Shaping a nanobody to a PepSY-like domain

A surface that mixes greasy and charged side chains asks two things of a binder. It must cover the hydrophobic groups closely enough to displace water, and it must supply partners for the polar groups it buries along the way. The site here, assembled from loops, strands and a helical stretch, is such a surface. It belongs to a putative beta-lactamase-inhibitor-like PepSY-like domain-containing protein from Sphingobacterium.

Target sequence: MVSNRNFPKAKKVDWELKGNVYEAEFETGLFGIDQEAWFQHNGKLLRYKTEINKRELPKSVLNRVKRDFPGYRIEDAKKITAEQKVSYAFEVKSRKEEWKLVLDPQGNVLTKVRD

Starting nanobody: QVQLVESGGGLVQAGDSLRLSCAASGRTFSNDVMAWFRQAPGKEREFVAAIRWSLGLTYYADSVRGRFTISKDNAKNTVNLRMNSLKSEDTAIYYCAAVPAGTGKDGLEEDGYDYWGQGTQVTVSS

Predicted starting complex, target first:
Amino acid sequence: MVSNRNFPKAKKVDWELKGNVYEAEFETGLFGIDQEAWFQHNGKLLRYKTEINKRELPKSVLNRVKRDFPGYRIEDAKKITAEQKVSYAFEVKSRKEEWKLVLDPQGNVLTKVRD
Amino acid sequence: QVQLVESGGGLVQAGDSLRLSCAASGRTFSNDVMAWFRQAPGKEREFVAAIRWSLGLTYYADSVRGRFTISKDNAKNTVNLRMNSLKSEDTAIYYCAAVPAGTGKDGLEEDGYDYWGQGTQVTVSS
Repeated sequence: MVSNRNFPKAKKVDWELKGNVYEAEFETGLFGIDQEAWFQHNGKLLRYKTEINKRELPKSVLNRVKRDFPGYRIEDAKKITAEQKVSYAFEVKSRKEEWKLVLDPQGNVLTKVRD
Repeated sequence: QVQLVESGGGLVQAGDSLRLSCAASGRTFSNDVMAWFRQAPGKEREFVAAIRWSLGLTYYADSVRGRFTISKDNAKNTVNLRMNSLKSEDTAIYYCAAVPAGTGKDGLEEDGYDYWGQGTQVTVSS
């Protein structure tokens, strides 16, 4: 209902109530781009994550990864938009270890968690 | 300056093949959904085929599935449409279009695309 205003081409919508926040998982576009969105009960969009190709990451983010994780593979990249602020979530993997990272568009590390 | 330029159109007989090309310049389109639309006289622009460039995934309108093939050439930064078994119903101006892949805006309607070429005419005589 409210999601149609924000994501009019959403398909396969799966809703879940978590606390006071509604979580939607769905696909958009011809190729089924995975998206997750979080809404207040009044329908206000709080945050959403969009699957992206790693080549869509900003150069500053890619440069930071190259510096701090030389030779690691980037996987599972997502763009997070929350109240006009953008960040990028992805995994960096080697044969021995895996990290989950969130960086801002300037390449600053916001979170770093070892898997 | 962003540009999409179509080429390869022409006059052919029913049953013939043609290959259209869309040359992309002015920015990198490798992270885009690229599409072909067509417009016959007196009709609205209609979807033909699309490719998600980075992943190589393709999607076709039912009317062209099995006859048309969309493909990409990374070296030339072009998207191609090979049209086999052409019919008089395929007569139209063919347009190349693009939109960033991560937007989720891509669809069967023209409002889902941000960039457009000027078109190339394909005429299929009986």

All structures and binding changes here are computed from modelled interfaces, and none is measured. Residues are numbered sequentially along each chain, without an antibody numbering scheme. Mutations are always in the nanobody, and each variant is made from, and compared with, the best design so far. At first that is the starting nanobody, which the model cannot place reliably on the target.

On this prediction, A101→R/G107→Y would make binding weaker. Both mutations put large side chains at small positions in CDR3. Neither the starting design nor the variant has a trustworthy placement, so there are no contacts to explain the loss, and both mutations are dropped.

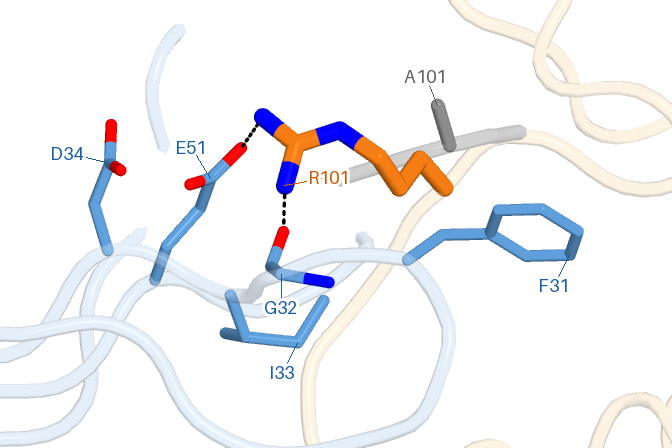
A101→R near target F31, I33 and E51, with the old binder laid onto the new pose, the old side chain gray, the new one orange and target residues blue. In every panel, a dashed line is a polar contact in that particular model; the text goes by what most predictions agree on, which may be fewer bonds.

In the R52→F variant, predicted recognition of the target is poorer. This CDR2 mutation trades a flexible, positively charged side chain for a neutral aromatic ring. The binding mode remains uncertain, leaving the cause open, and R52 stays.

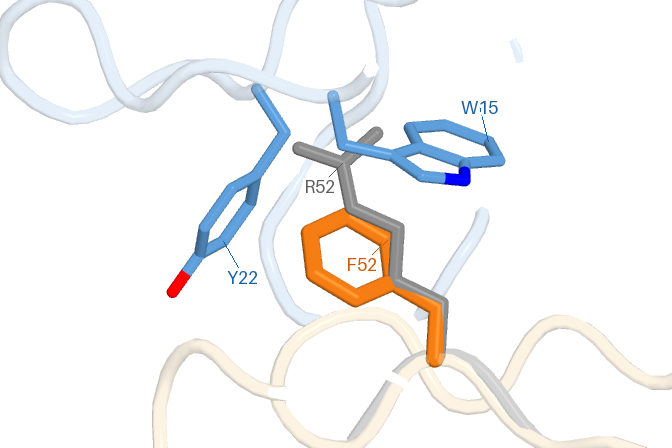
R52→F with target W15 and Y22, the old binder laid onto the new pose.

Where R52→H is made, the modelled affinity is about preserved. Histidine keeps some hydrogen-bonding ability that phenylalanine lacks, which might account for the difference, but there is still no dependable pose to check this against. The starting design remains the best so far.

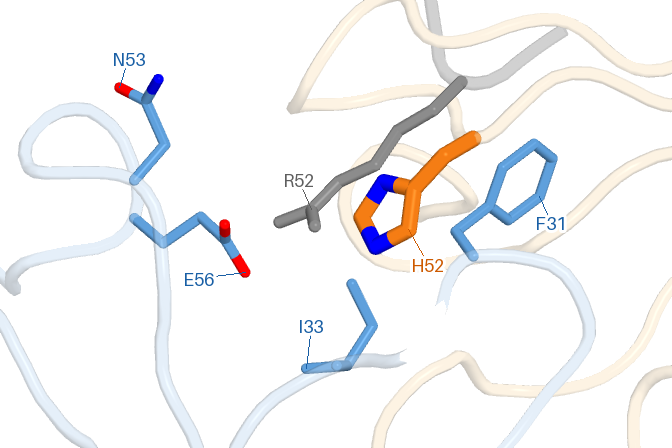
R52→H with target F31, I33, N53 and E56.

The way I read the prediction, L57→E/L108→V is a large gain for binding. The nanobody now settles into a definite position, with E57 in CDR2 packed against target F31 and V108 in CDR3 grazing target L30, both in one target loop. The glutamate makes no salt bridge to the target, and presumably offers its methylene groups to the ring. These modest contacts hardly explain so large a change, and the credit cannot be divided. Both mutations are carried forward.

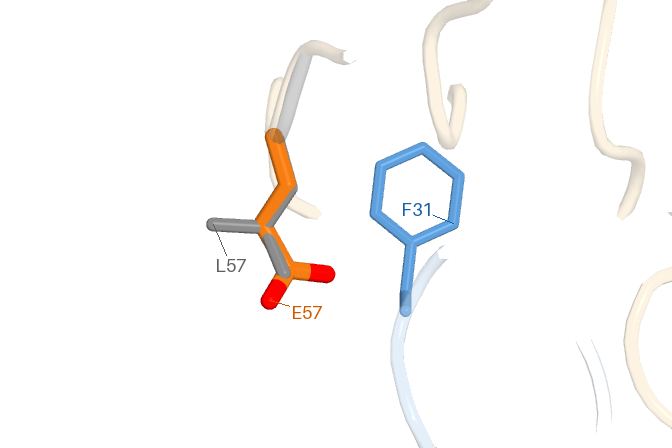
L57→E beside target F31, the old binder laid onto the new pose.

For the G107→P/Y113→F variant, predicted affinity falls steeply relative to the best design so far. Beforehand, G107 lies lightly against target K9 and L30, and Y113 just reaches L30. Afterwards the model cannot place the nanobody with any certainty. Proline restricts the CDR3 backbone and phenylalanine removes a hydroxyl, and either could be responsible.

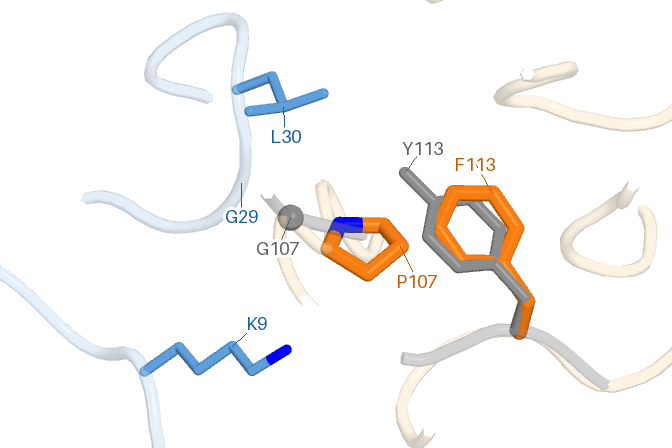
G107→P/Y113→F with target K9, G29 and L30, the variant laid onto the earlier design's pose.

Put simply, G107→V is expected to make this binder stick much less tightly. This time the glycine changes alone, and that is enough to lose the defined pose. Its contacts with target K9 and L30 are slight, so I infer that its value lies in taking up little room, or in allowing a backbone bend that other residues resist. G107 stays.

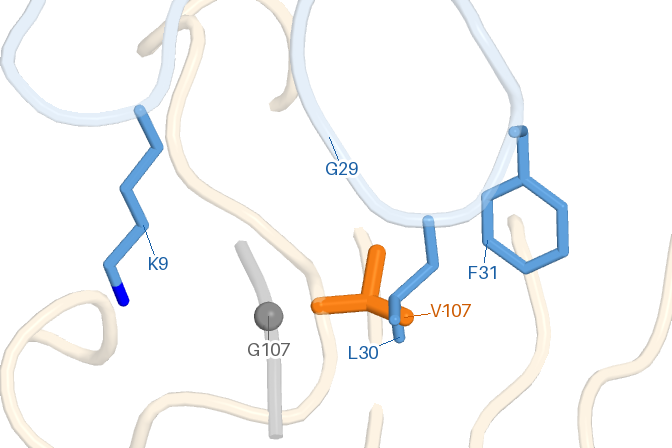
G107→V with target K9, G29, L30 and F31, the variant laid onto the earlier design's pose.

On this prediction, K105→N would leave binding much the same. The CDR3 residue hydrogen-bonds to target K9 through its backbone, and asparagine does so just as lysine does, which suggests that the side chain contributes little. Binder S54 also picks up a backbone hydrogen bond to target R55, without evident benefit. K105 is kept.

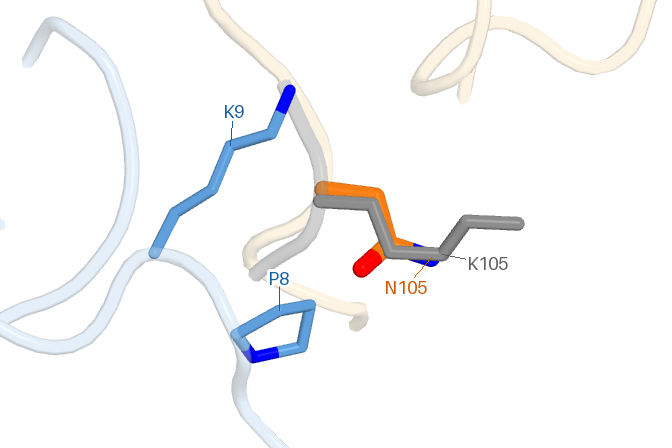
K105→N with target P8 and K9.

In the L55→R variant, computed recognition is poorer. L55 in CDR2 packs against target N53, whereas the arginine forms a salt bridge with target E51. Meanwhile binder R52 loses its salt bridge to target E56, and binder S54 loses both its hydrogen bond and its packing there. The new ion pair seems a poor trade for that hold on the helix, and the leucine stays.

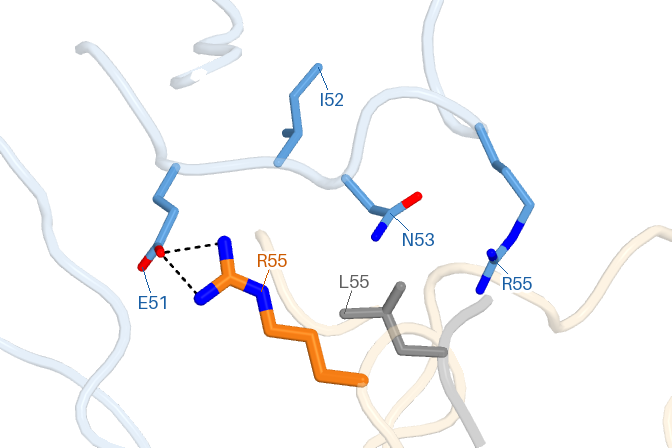
L55→R with target E51, I52, N53 and R55.

Where N31→E is made, the predicted affinity climbs. The CDR1 asparagine only brushes target E56, but the glutamate forms a salt bridge with K79 and a hydrogen bond with Y88, both on target strands. Its extra length and negative charge appear well matched to a lysine amine and a tyrosine hydroxyl. Elsewhere, binder E109 gains a salt bridge to target K9. E31 joins the best design so far.

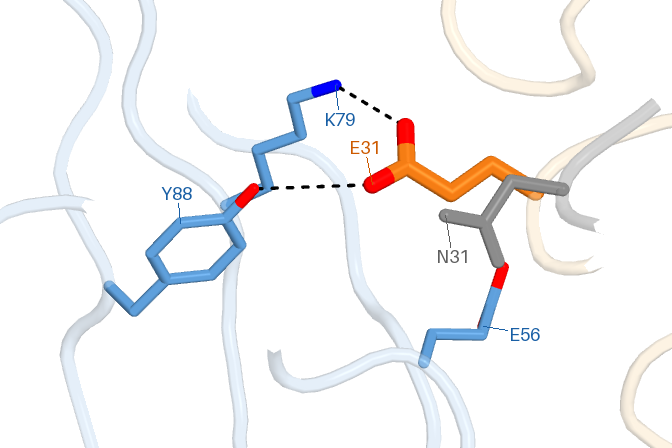
N31→E with target E56, K79 and Y88.

As I see the model, I51→P/K105→P is a heavy loss for binding. I51 in CDR2 has only marginal contact with target F31, and K105 supplies the backbone bond to target K9. With both prolines, no reliable pose remains. Proline lacks an amide hydrogen and constrains the chain, so it could harm position 105 where asparagine does not, though the damage may equally come from position 51. Neither is kept.

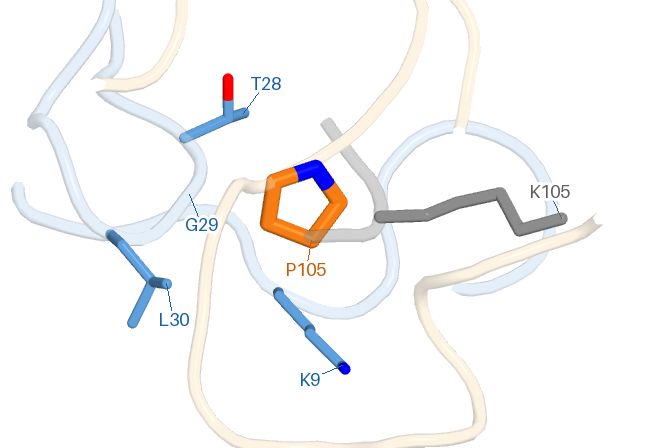
K105→P with target K9, T28, G29 and L30, the variant laid onto the earlier design's pose.

For the V33→A/G102→H variant, modelled affinity falls far below that of the best design so far. V33 in CDR1 packs on target F31, which the shorter alanine scarcely reaches. In CDR3, H102 keeps the glycine's backbone hydrogen bond to target Q35 and adds packing on target T50, but the bond from binder K105 to target K9 disappears. Thinner cover of F31 and a loop displaced by histidine are both plausible causes, and the pair is discarded.

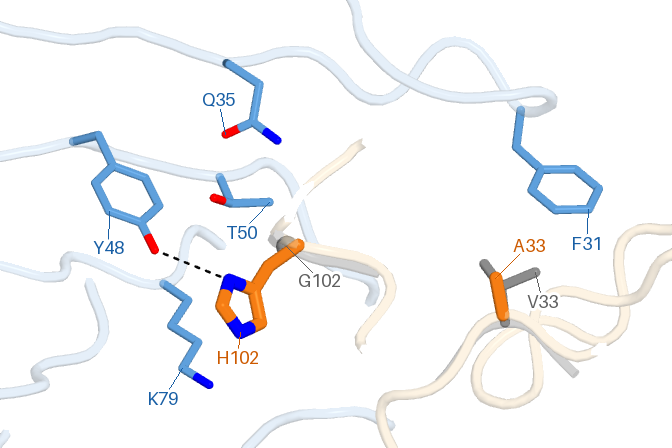
V33→A/G102→H with target F31, Q35, Y48, T50 and K79.

Put simply, G104→L is predicted to loosen the grip on the target greatly. This CDR3 glycine sits close to target K9, T28, G29 and Q35, touching each only lightly, and with leucine the placement becomes uncertain. A glycine hemmed in like this probably has no space for a bulky side chain. G104 stays.

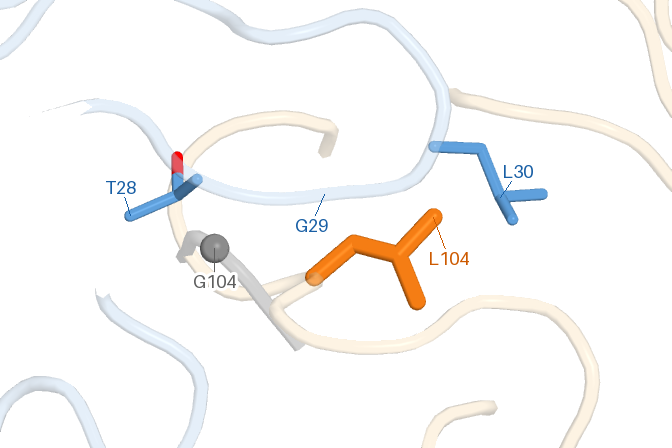
G104→L with target T28, G29 and L30, the variant laid onto the earlier design's pose.

On this prediction, S54→K/L55→F would make binding far weaker. In the best design so far, S54 hydrogen-bonds to target N53 and E56, packs on E56 and bonds through its backbone to target R55, while L55 rests on N53. The variant has no credible pose. Lysine might look a natural partner for E56, but I suspect this tip of CDR2 fits too closely for larger residues. The two effects cannot be separated, and both mutations are dropped.

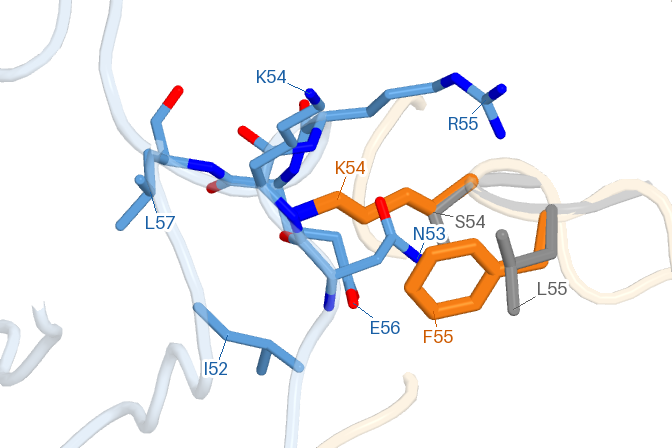
S54→K/L55→F with target N53, R55 and E56, the variant laid onto the earlier design's pose.

In the G107→L/V108→T variant, predicted recognition is much poorer. The light contacts of G107 with target K9 and L30, and of V108 with L30, give way to an unresolved binding mode. Threonine adds polarity beside a leucine and may contribute, but every variant that replaces G107 has fared worse, so the glycine is my first suspect. Neither change is retained.

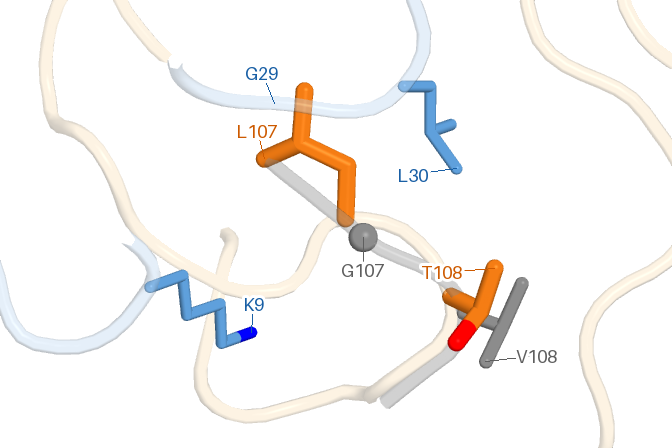
G107→L/V108→T with target K9, G29 and L30, the variant laid onto the earlier design's pose.

Where G102→S is made, the computed affinity climbs. Serine preserves the backbone hydrogen bond to target Q35, packs on target T50 and adds a hydrogen bond to target K79. It seems just large enough to reach these strand residues without crowding them. The gain comes despite the loss of the salt bridge between binder E109 and target K9, which suggests that this pair is dispensable. S102 is carried forward.

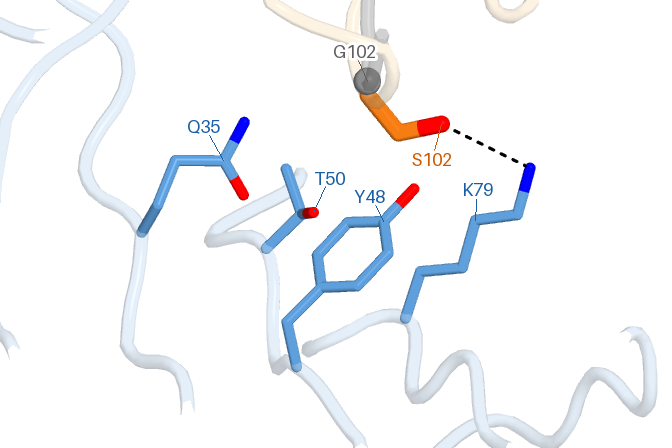
G102→S with target Q35, Y48, T50 and K79.

The way I read the model, S102→K is a major loss for binding. The serine's contacts with target Q35, T50 and K79 are replaced by a pose too uncertain to interpret. Lysine would bring a long, positive side chain up to K79, so crowding and repulsion are both likely. A size limit would also fit the earlier histidine variant. S102 stays.

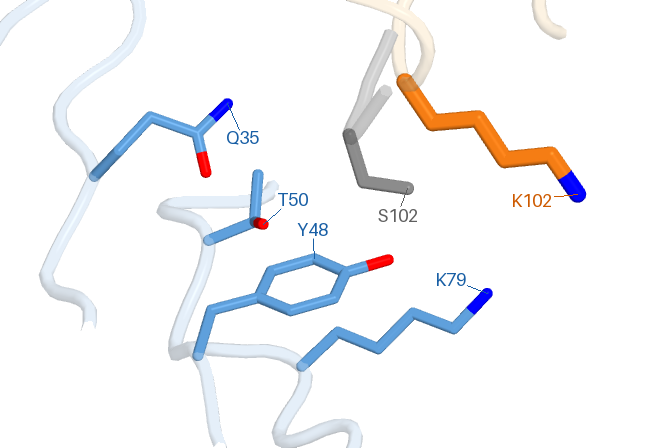
S102→K with target Q35, Y48, T50 and K79.

For the S30→V/A101→I variant, predicted affinity rises over the best design so far. In CDR1, V30 skims target R55 and E56 just as the serine does. In CDR3, A101 makes only glancing contact with target I33 and Q35, whereas I101 packs properly on I33, which binder R52 no longer does. Isoleucine against isoleucine is the likelier source of the gain, but neither mutation is tested alone. Both are kept.

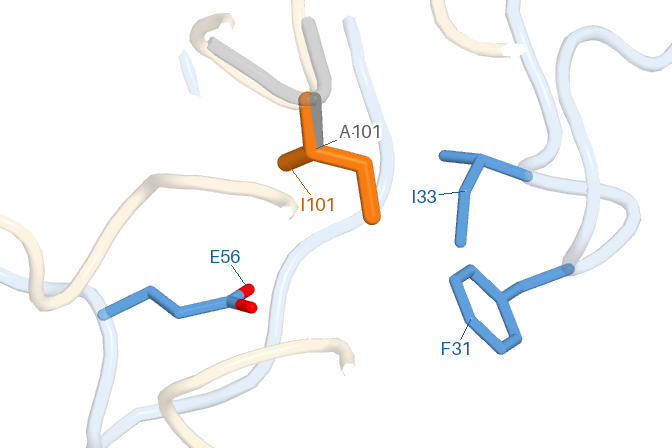
A101→I with target F31, I33 and E56.

That variant is the best overall, with a confidently modelled interface and far better predicted binding than the start. It carries S30→V/N31→E/L57→E/A101→I/G102→S/L108→V.

Final nanobody: QVQLVESGGGLVQAGDSLRLSCAASGRTFVEDVMAWFRQAPGKEREFVAAIRWSLGETYYADSVRGRFTISKDNAKNTVNLRMNSLKSEDTAIYYCAAVPISTGKDGVEEDGYDYWGQGTQVTVSS

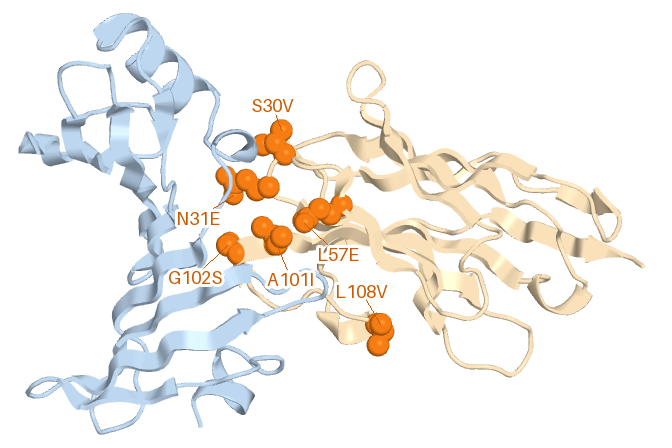
The final complex, with the target pale blue, the binder pale orange and side chains that differ from the start as orange spheres.

The predictions favor a binder that covers the target's L30, F31 and I33 with hydrocarbon surface. Binder V33, R52, E57 and Y59 surround F31, Y59 and framework F47 cover L30, and the branched hydrophobic I101 meets I33. Around this patch, they favor closely matched polar partners. An acid at binder position 31 engages target K79 and Y88, and a small hydroxyl side chain at 102 reaches K79 while its backbone holds Q35. R52 and the compact S54 secure target E56, with L55 on N53. Binder D106 packs on target G29 and bonds to the backbone of L30, while D111 and the backbone of residue 105, whose side chain seems to matter little, hold target K9.

The predictions argue against replacing the glycines at binder positions 104 and 107, against a long positive side chain at 102, and against gaining a salt bridge from 55 at the expense of the contacts with target E56. On the less certain evidence of paired mutations, they also discourage prolines in the binding loops, added bulk at 54 and 55, and trimming V33 away from target F31.